The target was an HPt domain-containing protein from Bacillota.

Target sequence: MGNFKSVFEAYGGDYDVTMSRFMGKETLYMKILGMMFQDENLKKLGTAIEENDLDAAFEAAHTLKGVAGNLGLTPFYDSVCRIVEPIRNREEREDYTQMYQEIQDEFSRVDELWKELSALGN

Starting minibinder sequence: SLSLAEQIRIFAENPSRRRIAENLLEILEEVEEAAAEGEDEDPEEIEEMLELLRDILDSWFYGGPFD

Backbone model:
């Protein structure tokens, strides 16, 4: 399927809501989306969980949530939201590593989205 | 009270934030150049772009409105 809206919605995003935020400017959206792949917060979250540093984990997860929300990356946003609330409360949990794996899996789908959207511009 | 560019430059002083801050600054400069050059650019649309960039900056560096 060869258009931006179809690809974005197959990923799970709401094109109309998201693109209204970007004034319908798909090239602007792509510039901001591309920045996620230079962002270090996913790596920082993983390191913070390994070190049981919940302050650092919250900072990283909270940033990922805000960025994902601005970009309308609903499946990735939802996965981040699941870890943010227990970390906000500094809960001691054994399943943070599993939640992080789910976030990594969803980020790989964002990477696939990026590649598919980039191919349309060619 | 600080301009958007000034805020971004402050974040670029932190090495862990520098790559994102430099990308945002580049986008801001493109918007400002379009505004300065273009009779074709809608001033209201330029303002909307600047507000979007501020929301993105806030999300990446301040925790943003998605708290």
């Amino acid at each position: 399927m060869g258009n931006f809206k179809s690809v974005f919605e197959a990923y799970g995003g709401d094109y109309d809501v998201t693109m209204s935020r970007f004034m319908g400017k798909e090239t602007l959206y792509m510039k901001i989306l591309g920045m996620m792949f230079q962002d270090e917060n996913l790596k920082k979250l993983g390191t913070a969980i390994e070190e049981n540093d919940l302050d650092a984990a919250f900072e990283a997860a909270h940033t990922l949530k805000g960025v994902a929300g601005n970009l309308g990356l609903t499946p990735f946003y939802d996965s981040v939201c699941r870890i943010v609330e227990p970390i906000r409360n500094r809960e001691e949990r054994e399943d943070y590593t599993q939640m992080y794996q789910e976030i990594q899996d969803e980020f790989s789908r964002v990477d696939e989205l990026w590649k598919e959207l980039s191919a349309l511009g060619n | 009270s600080l301009s958007l560019a000034e805020q971004i430059r402050i974040f670029a002083e932190n090495p862990s934030r520098r790559r994102i801050a430099e990308n945002l600054l580049e986008i801001l400069e493109e918007v400002e150049e379009a505004a300065a050059e273009g009779e074709d650019e809608d001033p209201e649309e330029i303002e909307e772009m600047l507000e979007l960039l501020r929301d993105i900056l806030d999300s990446w560096f301040y925790g943003g409105p998605f708290d």

All structures and binding effects were computed rather than measured.

## Candidate 1

The starting binder served as the first template, the running best design, and received p.Ser16Glu, p.Asn23Gln and p.Trp60Leu. Ser16 had grazed target Glu40 and Lys44, and Asn23 had contacted target Met35 and Gln38. Trp60 had packed against target Met35, Met36, Val67 and Asp39, hydrogen-bonding to the last.

Together, the changes greatly decreased predicted affinity. No reliable pose emerged, so the loss could not be traced to particular contacts.

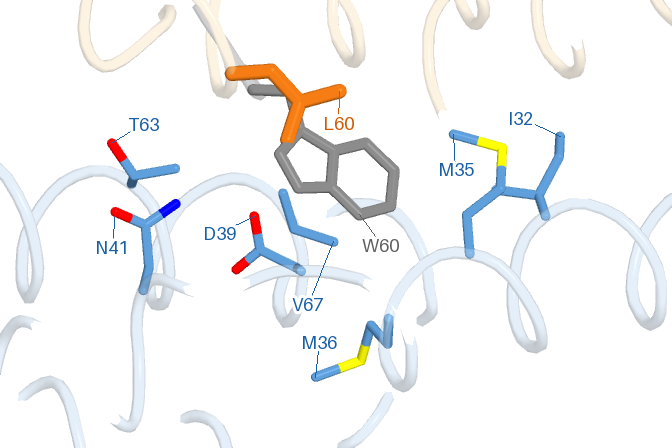
Binder p.Trp60Leu is shown with the old side chain gray, the new one orange, and target residues including Met35, Asp39 and Val67 blue. Dashes in these pictures mark polar contacts in a single prediction; the text goes by what most predictions agree on, which may be fewer bonds.

## Candidate 2

Binder helix 3 received p.Glu48Arg, p.Met49Leu and p.Asp55Thr. Glu48 had rested on target Met23, Met49 on target Met23 and Lys25, and Asp55 had brushed target Asn70.

In the predictions, the set appeared to boost binding, and it became the template. The new side chains kept the same partners, so the contacts neither explained the gain nor singled out a substitution.

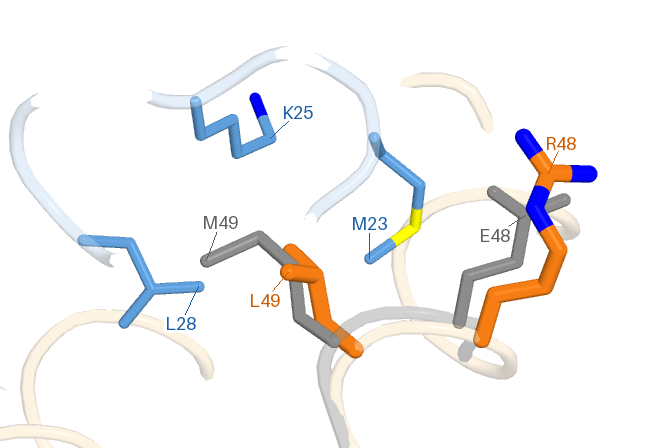
Binder p.Met49Leu and p.Glu48Arg are shown with target Met23, Lys25 and Leu28.

## Candidate 3

This candidate combined p.Glu30Lys, p.Glu45Arg and p.Leu52Arg. Binder Glu30 and Glu45 had formed salt bridges with target Lys31 and Lys25, respectively, while Leu52 had lain against target Phe22.

With these substitutions, the modelled hold on the target loosened sharply, and no dependable pose remained. Positive charges facing two lysines, and another at a hydrophobic contact, were plausible but unseparated causes.

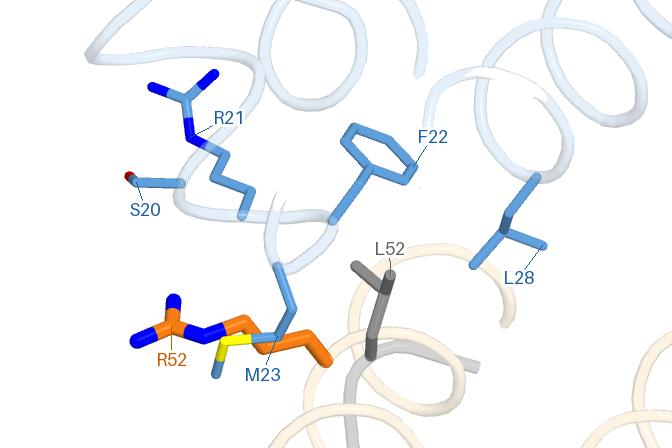
Binder p.Leu52Arg is shown near target Arg21, Phe22 and Met23.

## Candidate 4

The substitution p.Phe61Ala removed a ring in binder helix 3 that had made no lasting target contact.

It left the design a stronger predicted binder and was carried forward. Ala61 also stayed off the target, although binder Glu45 gained packing against target Met23. The benefit was presumably indirect.

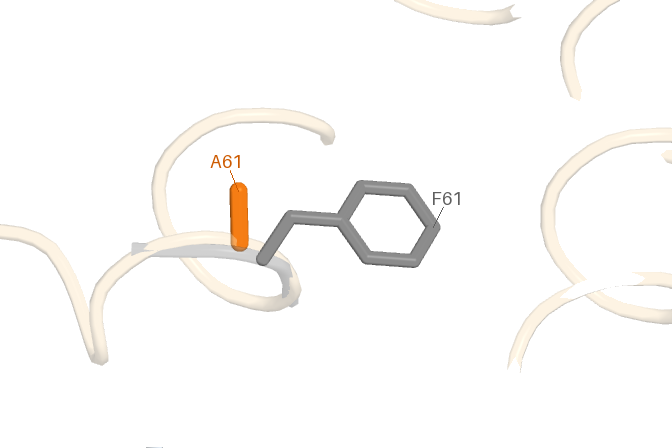
Binder p.Phe61Ala is shown, with no target residue close enough to draw.

## Candidate 5

In binder helix 1, p.Phe11Ala removed another ring that had lacked a steady target partner.

The change greatly decreased computed affinity. Ala11 likewise had no partner, but binder Ser16, Ile20 and Leu49 lost their contacts with target Lys44, Asp39 and Lys25, respectively. Phe11 may have supported the fold that positioned the binding helices.

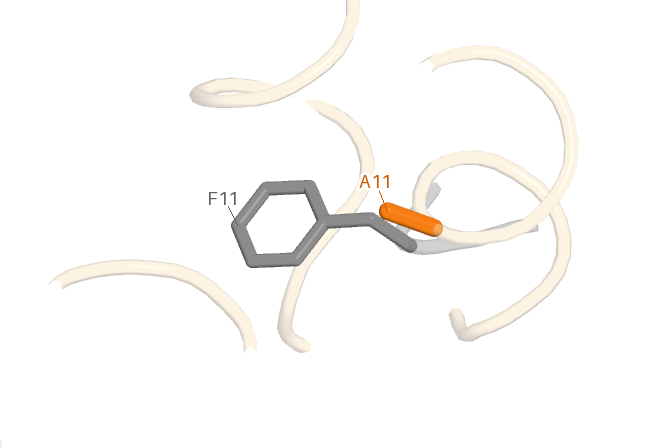
Binder p.Phe11Ala is shown, with no target residue in drawing range.

## Candidate 6

Here p.Trp60Leu was made alone in binder helix 3. In the template, Trp60 had touched target Ile32, Met35, Asp39, Thr63 and Val67, with a hydrogen bond to Asp39.

By computation, the substitution appeared to compromise binding severely. Leu60 reached only target Val67, and binder Ile20, Leu49 and Ser59 each lost packing. Leucine was probably too small to span the largely hydrophobic surface that the flat ring system had covered.

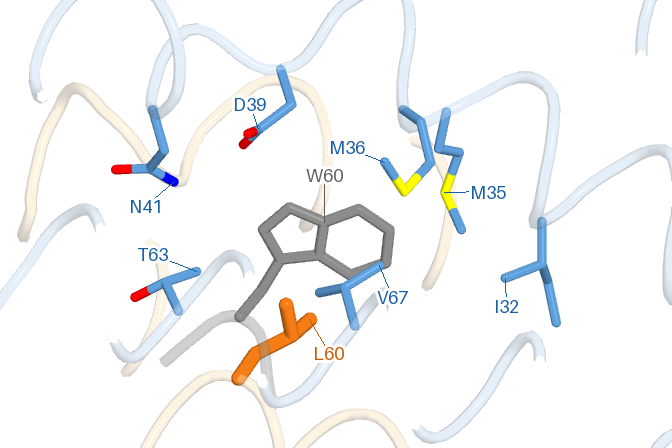
Binder p.Trp60Leu is shown among target Ile32, Met35, Asp39, Thr63 and Val67.

## Candidate 7

This candidate paired p.Trp60Asn with p.Phe66Thr. Binder Trp60 had filled the site around target Met35 and Val67, and Phe66, in the binder's terminal loop, had covered target Gly69 and Asn70.

With both changes, the predicted hold loosened greatly. The binder adopted a different pose, in which Asn60 only grazed target Asp39 and Thr66 had no stable contact. Replacing both rings with small polar groups likely removed hydrophobic anchoring.

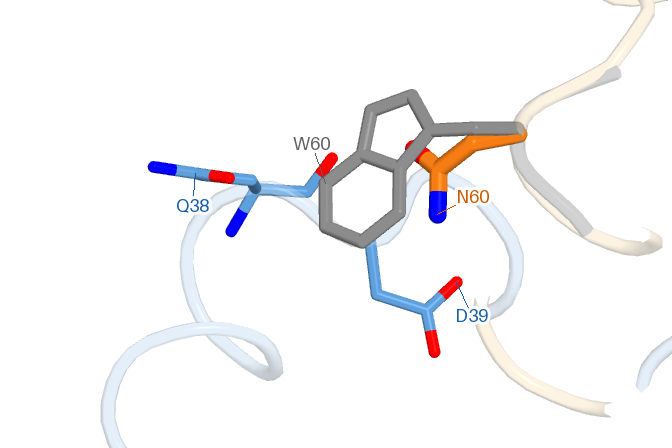
Binder p.Trp60Asn is shown near target Gln38 and Asp39, with the old binder laid onto the new pose.

## Candidate 8

In binder helix 3, p.Leu49Phe enlarged a side chain that had rested on target Met23 and Lys25.

It left the design a much weaker predicted binder. Phe49 contacted target Phe22, Met23 and Leu28, and some packing was gained elsewhere. However, binder Glu45 lost its salt bridge to target Lys25, and binder Ser16 and Ile20 parted from target Lys44 and Met35, respectively. The bulky ring may have shifted the helices out of position.

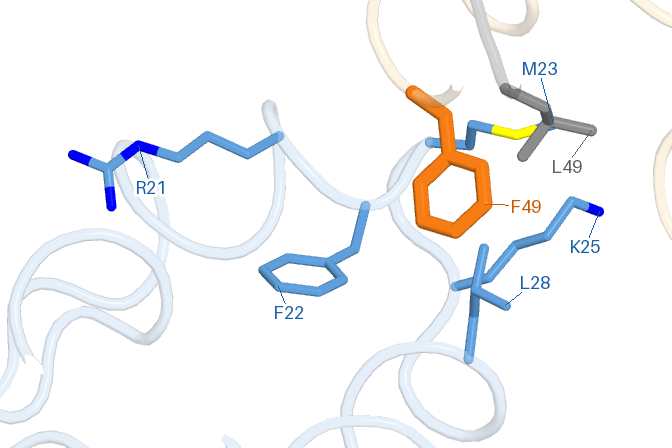
Binder p.Leu49Phe is shown with target Phe22, Met23, Lys25 and Leu28.

## Candidate 9

In binder helix 2, p.Ile27Trp replaced a residue that had packed against target Leu28 and Lys31.

The change decreased predicted affinity. Trp27 kept both partners and added target Ile32, while binder Leu49 lost target Lys25. Despite further new contacts elsewhere, the larger side chain seemed to fit less well than isoleucine.

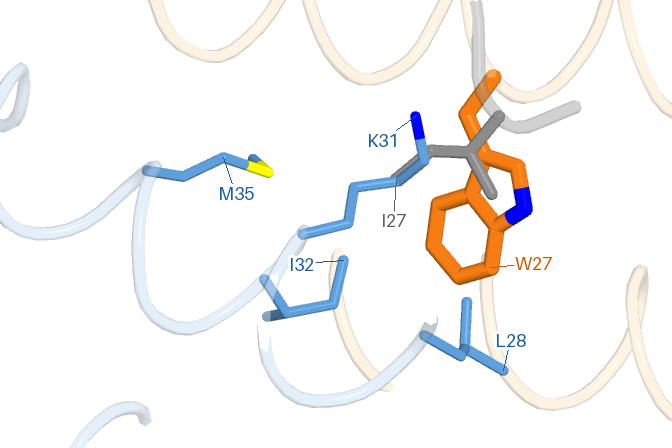
Binder p.Ile27Trp is shown with target Leu28, Lys31, Ile32 and Met35.

## Candidate 10

The template received p.Ser16Glu, p.Glu41Val and p.Trp60Phe. Binder Ser16 had hydrogen-bonded to target Lys44, loop residue Glu41 had lacked a steady partner, and Trp60 had occupied the site around target Met35 and Asp39.

The combination appeared about neutral for modelled binding and was not retained. Glu16 met target Glu40 and formed a salt bridge with target Lys44, while Val41 stayed free. Phe60 packed against target Met35, Asp39 and Val67, suggesting that an aromatic ring could serve without tryptophan's hydrogen bond.

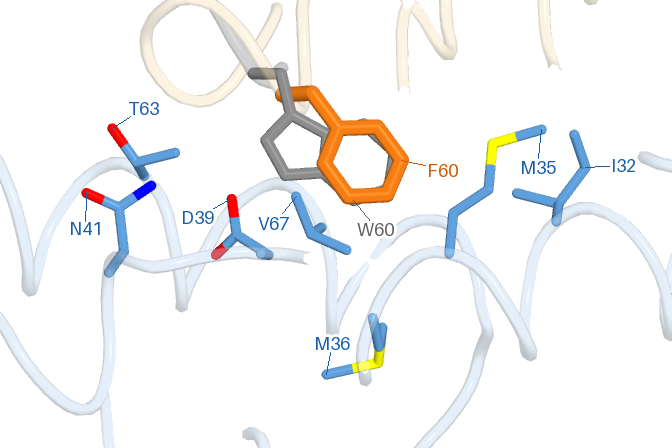
Binder p.Trp60Phe is shown among target Met35, Asp39 and Val67.

## Candidate 11

Binder helix 2 received p.Arg19Gln, p.Ile20Val and p.Ile27Tyr. Arg19 had touched target Gln38, Ile20 target Met35 and Asp39, and Ile27 target Leu28 and Lys31.

With these substitutions, the computed hold loosened markedly. Gln19 and Tyr27 kept their partners, but Val20 only skimmed target Met35 and Gln38, and binder Leu49 and Ser59 lost contacts. Shorter reach at position 20, extra bulk at 27, or both may have been responsible.

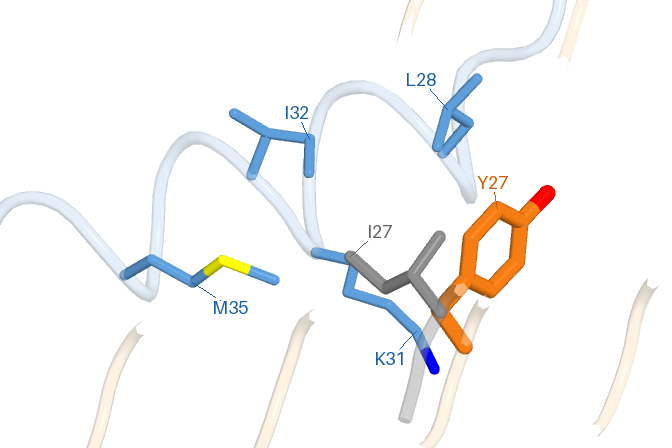
Binder p.Ile27Tyr is shown with target Leu28, Lys31, Ile32 and Met35.

## Candidate 12

Next, p.Ser16Glu was made alone in binder helix 2, where serine had hydrogen-bonded to target Lys44.

It left an about equally good predicted binder, and the template stood. Glu16 formed a salt bridge with target Lys44, as did binder Asp67 with target Arg88. The cost of shedding water may have offset these attractions.

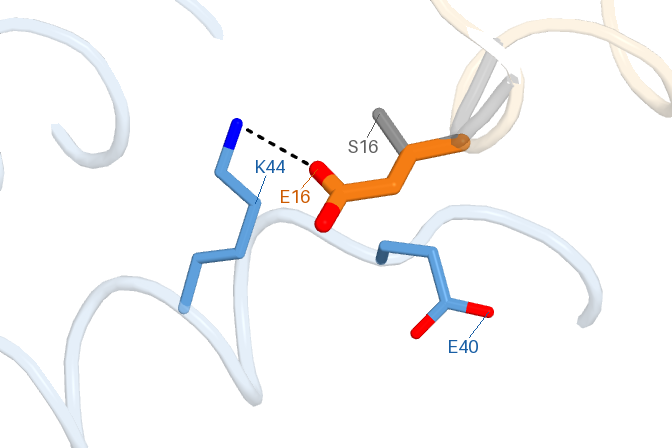
Binder p.Ser16Glu is shown with target Glu40 and Lys44.

## Candidate 13

Binder helix 2 received p.Ile20Tyr and p.Leu24Tyr. Both original residues had packed against target Met35, and Ile20 also against target Asp39.

The pair greatly decreased predicted affinity, and the binder could not be placed with confidence. Two large rings probably crowded the space around target Met35.

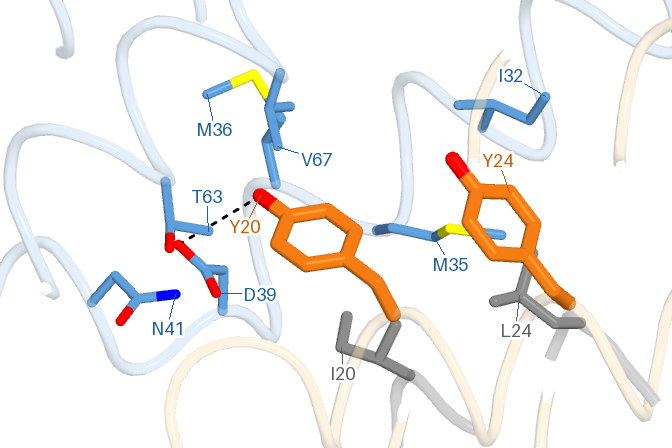
Binder p.Ile20Tyr and p.Leu24Tyr are shown near target Ile32, Met35 and Asp39.

## Candidate 14

Binder helix 3 received p.Ser59Ala and p.Trp60Phe. Ser59 had touched target Val67 and hydrogen-bonded to target Asn70, while Trp60 had packed broadly and hydrogen-bonded to target Asp39.

In the predictions, the pair appeared to boost binding, and it became the template. Ala59 retained target Val67, and Phe60 contacted target Met35, Met36, Asp39 and Val67. Binder Ile20 and Ile56 gained target Gln38 and Phe22, respectively. Better nonpolar fit may have outweighed the loss of both hydrogen bonds and another at binder Ser16, although neither substitution was tested alone.

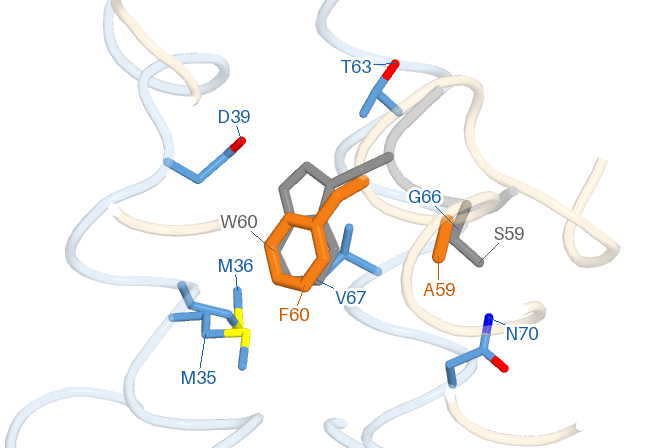
Binder p.Trp60Phe and p.Ser59Ala are shown with target Met35, Met36, Asp39, Val67 and Asn70.

## Candidate 15

This candidate combined p.Arg48Val, p.Leu52Tyr and p.Phe60Leu. Binder Arg48 had rested on target Met23, Leu52 on target Phe22, and Phe60 on the patch around target Met35 and Val67.

With these changes, the modelled hold loosened drastically, leaving no trustworthy pose. Leucine at position 60 was a likely contributor, given candidate 6, but the other effects remained unresolved.

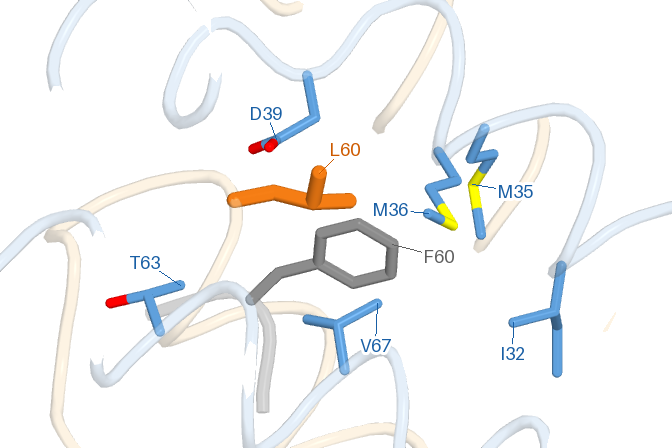
Binder p.Phe60Leu is shown near target Met35, Met36, Asp39 and Val67.

## Candidate 16

In the binder's terminal loop, p.Phe66Trp replaced a ring that had lain against target Gly69, Asn70 and Tyr77.

It left a comparably good predicted binder and was not adopted. Trp66 gave up that packing and made a backbone hydrogen bond to target His62, suggesting that the loop could settle in more than one way.

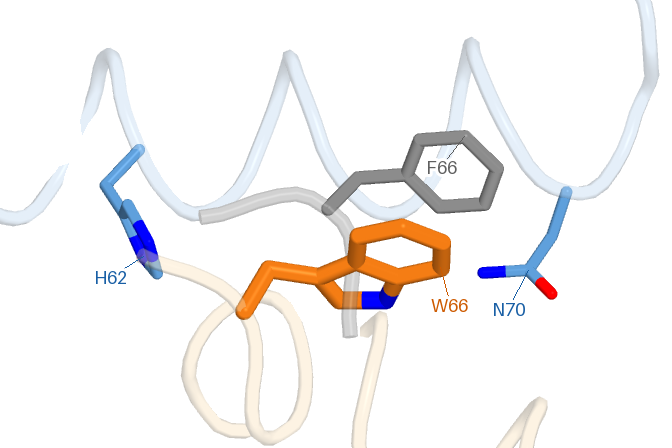
Binder p.Phe66Trp is shown near target His62 and Asn70, with the old binder laid onto the new pose.

## Candidate 17

The single substitution p.Phe60Leu removed the binder ring that had contacted target Met35, Met36, Asp39 and Val67.

The change greatly decreased computed affinity. Leu60 again reached only target Val67, and binder Ile27 lost target Leu28. As in candidate 6, the site seemed to need the breadth of an aromatic ring.

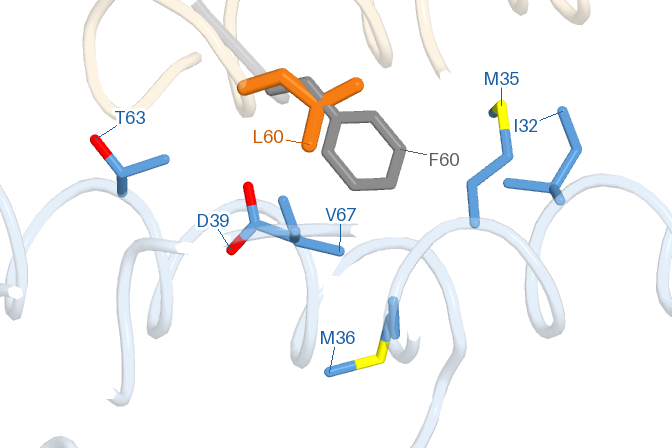
Binder p.Phe60Leu is shown among target Ile32, Met35, Met36, Asp39 and Val67.

## Candidate 18

In binder helix 3, p.Glu45Asp shortened a side chain that had touched target Met23 and formed a salt bridge with target Lys25.

The substitution appeared roughly neutral for predicted binding, and the template was kept. Asp45 retained only target Met23, implying that the salt bridge contributed little.

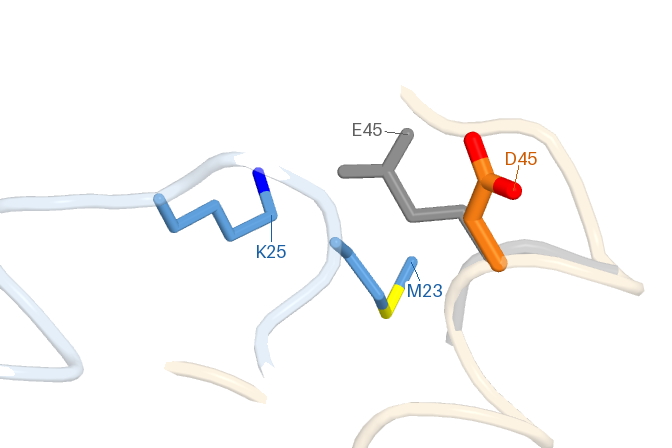
Binder p.Glu45Asp is shown with target Met23 and Lys25.

## The final design and what the predictions favored

Candidate 14 ranked best, with predicted binding far stronger than that of the start. It carried p.Glu48Arg, p.Met49Leu, p.Asp55Thr, p.Ser59Ala, p.Trp60Phe and p.Phe61Ala.

Final sequence: SLSLAEQIRIFAENPSRRRIAENLLEILEEVEEAAAEGEDEDPEEIERLLELLRTILDAFAYGGPFD

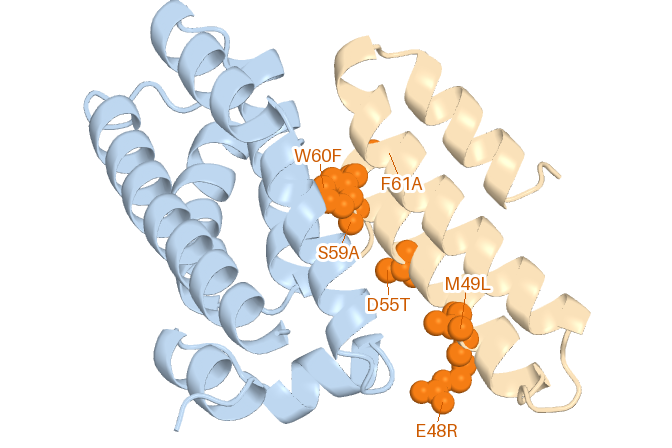
The final complex is shown with the target pale blue, the binder pale orange, and side chains differing from the start as orange spheres.

Most clearly, the predictions favored an aromatic residue at binder position 60, phenylalanine or tryptophan, against target Met35, Asp39 and Val67. Around it they favored aliphatic side chains. Binder Ile20 and Leu24 met target Met35, Ile27 met target Leu28 and Lys31, Leu49 met target Met23 and Lys25, and Leu52 and Ile56 met target Phe22. Alanine suited binder positions 59 and 61, either phenylalanine or tryptophan served at 66, and binder Phe11 was worth keeping despite lying outside the interface.

Acidic binder residues at 30 and 45 complemented target Lys31 and Lys25, although losing the salt bridge at 45 or adding one at 16 mattered little. The predictions disfavored leucine at binder position 60 and rings at 27 or 49. On the evidence of combined substitutions only, they also disfavored tyrosines at 20 and 24, small polar residues at 60 and 66, and positive charges at 30, 45 and 52.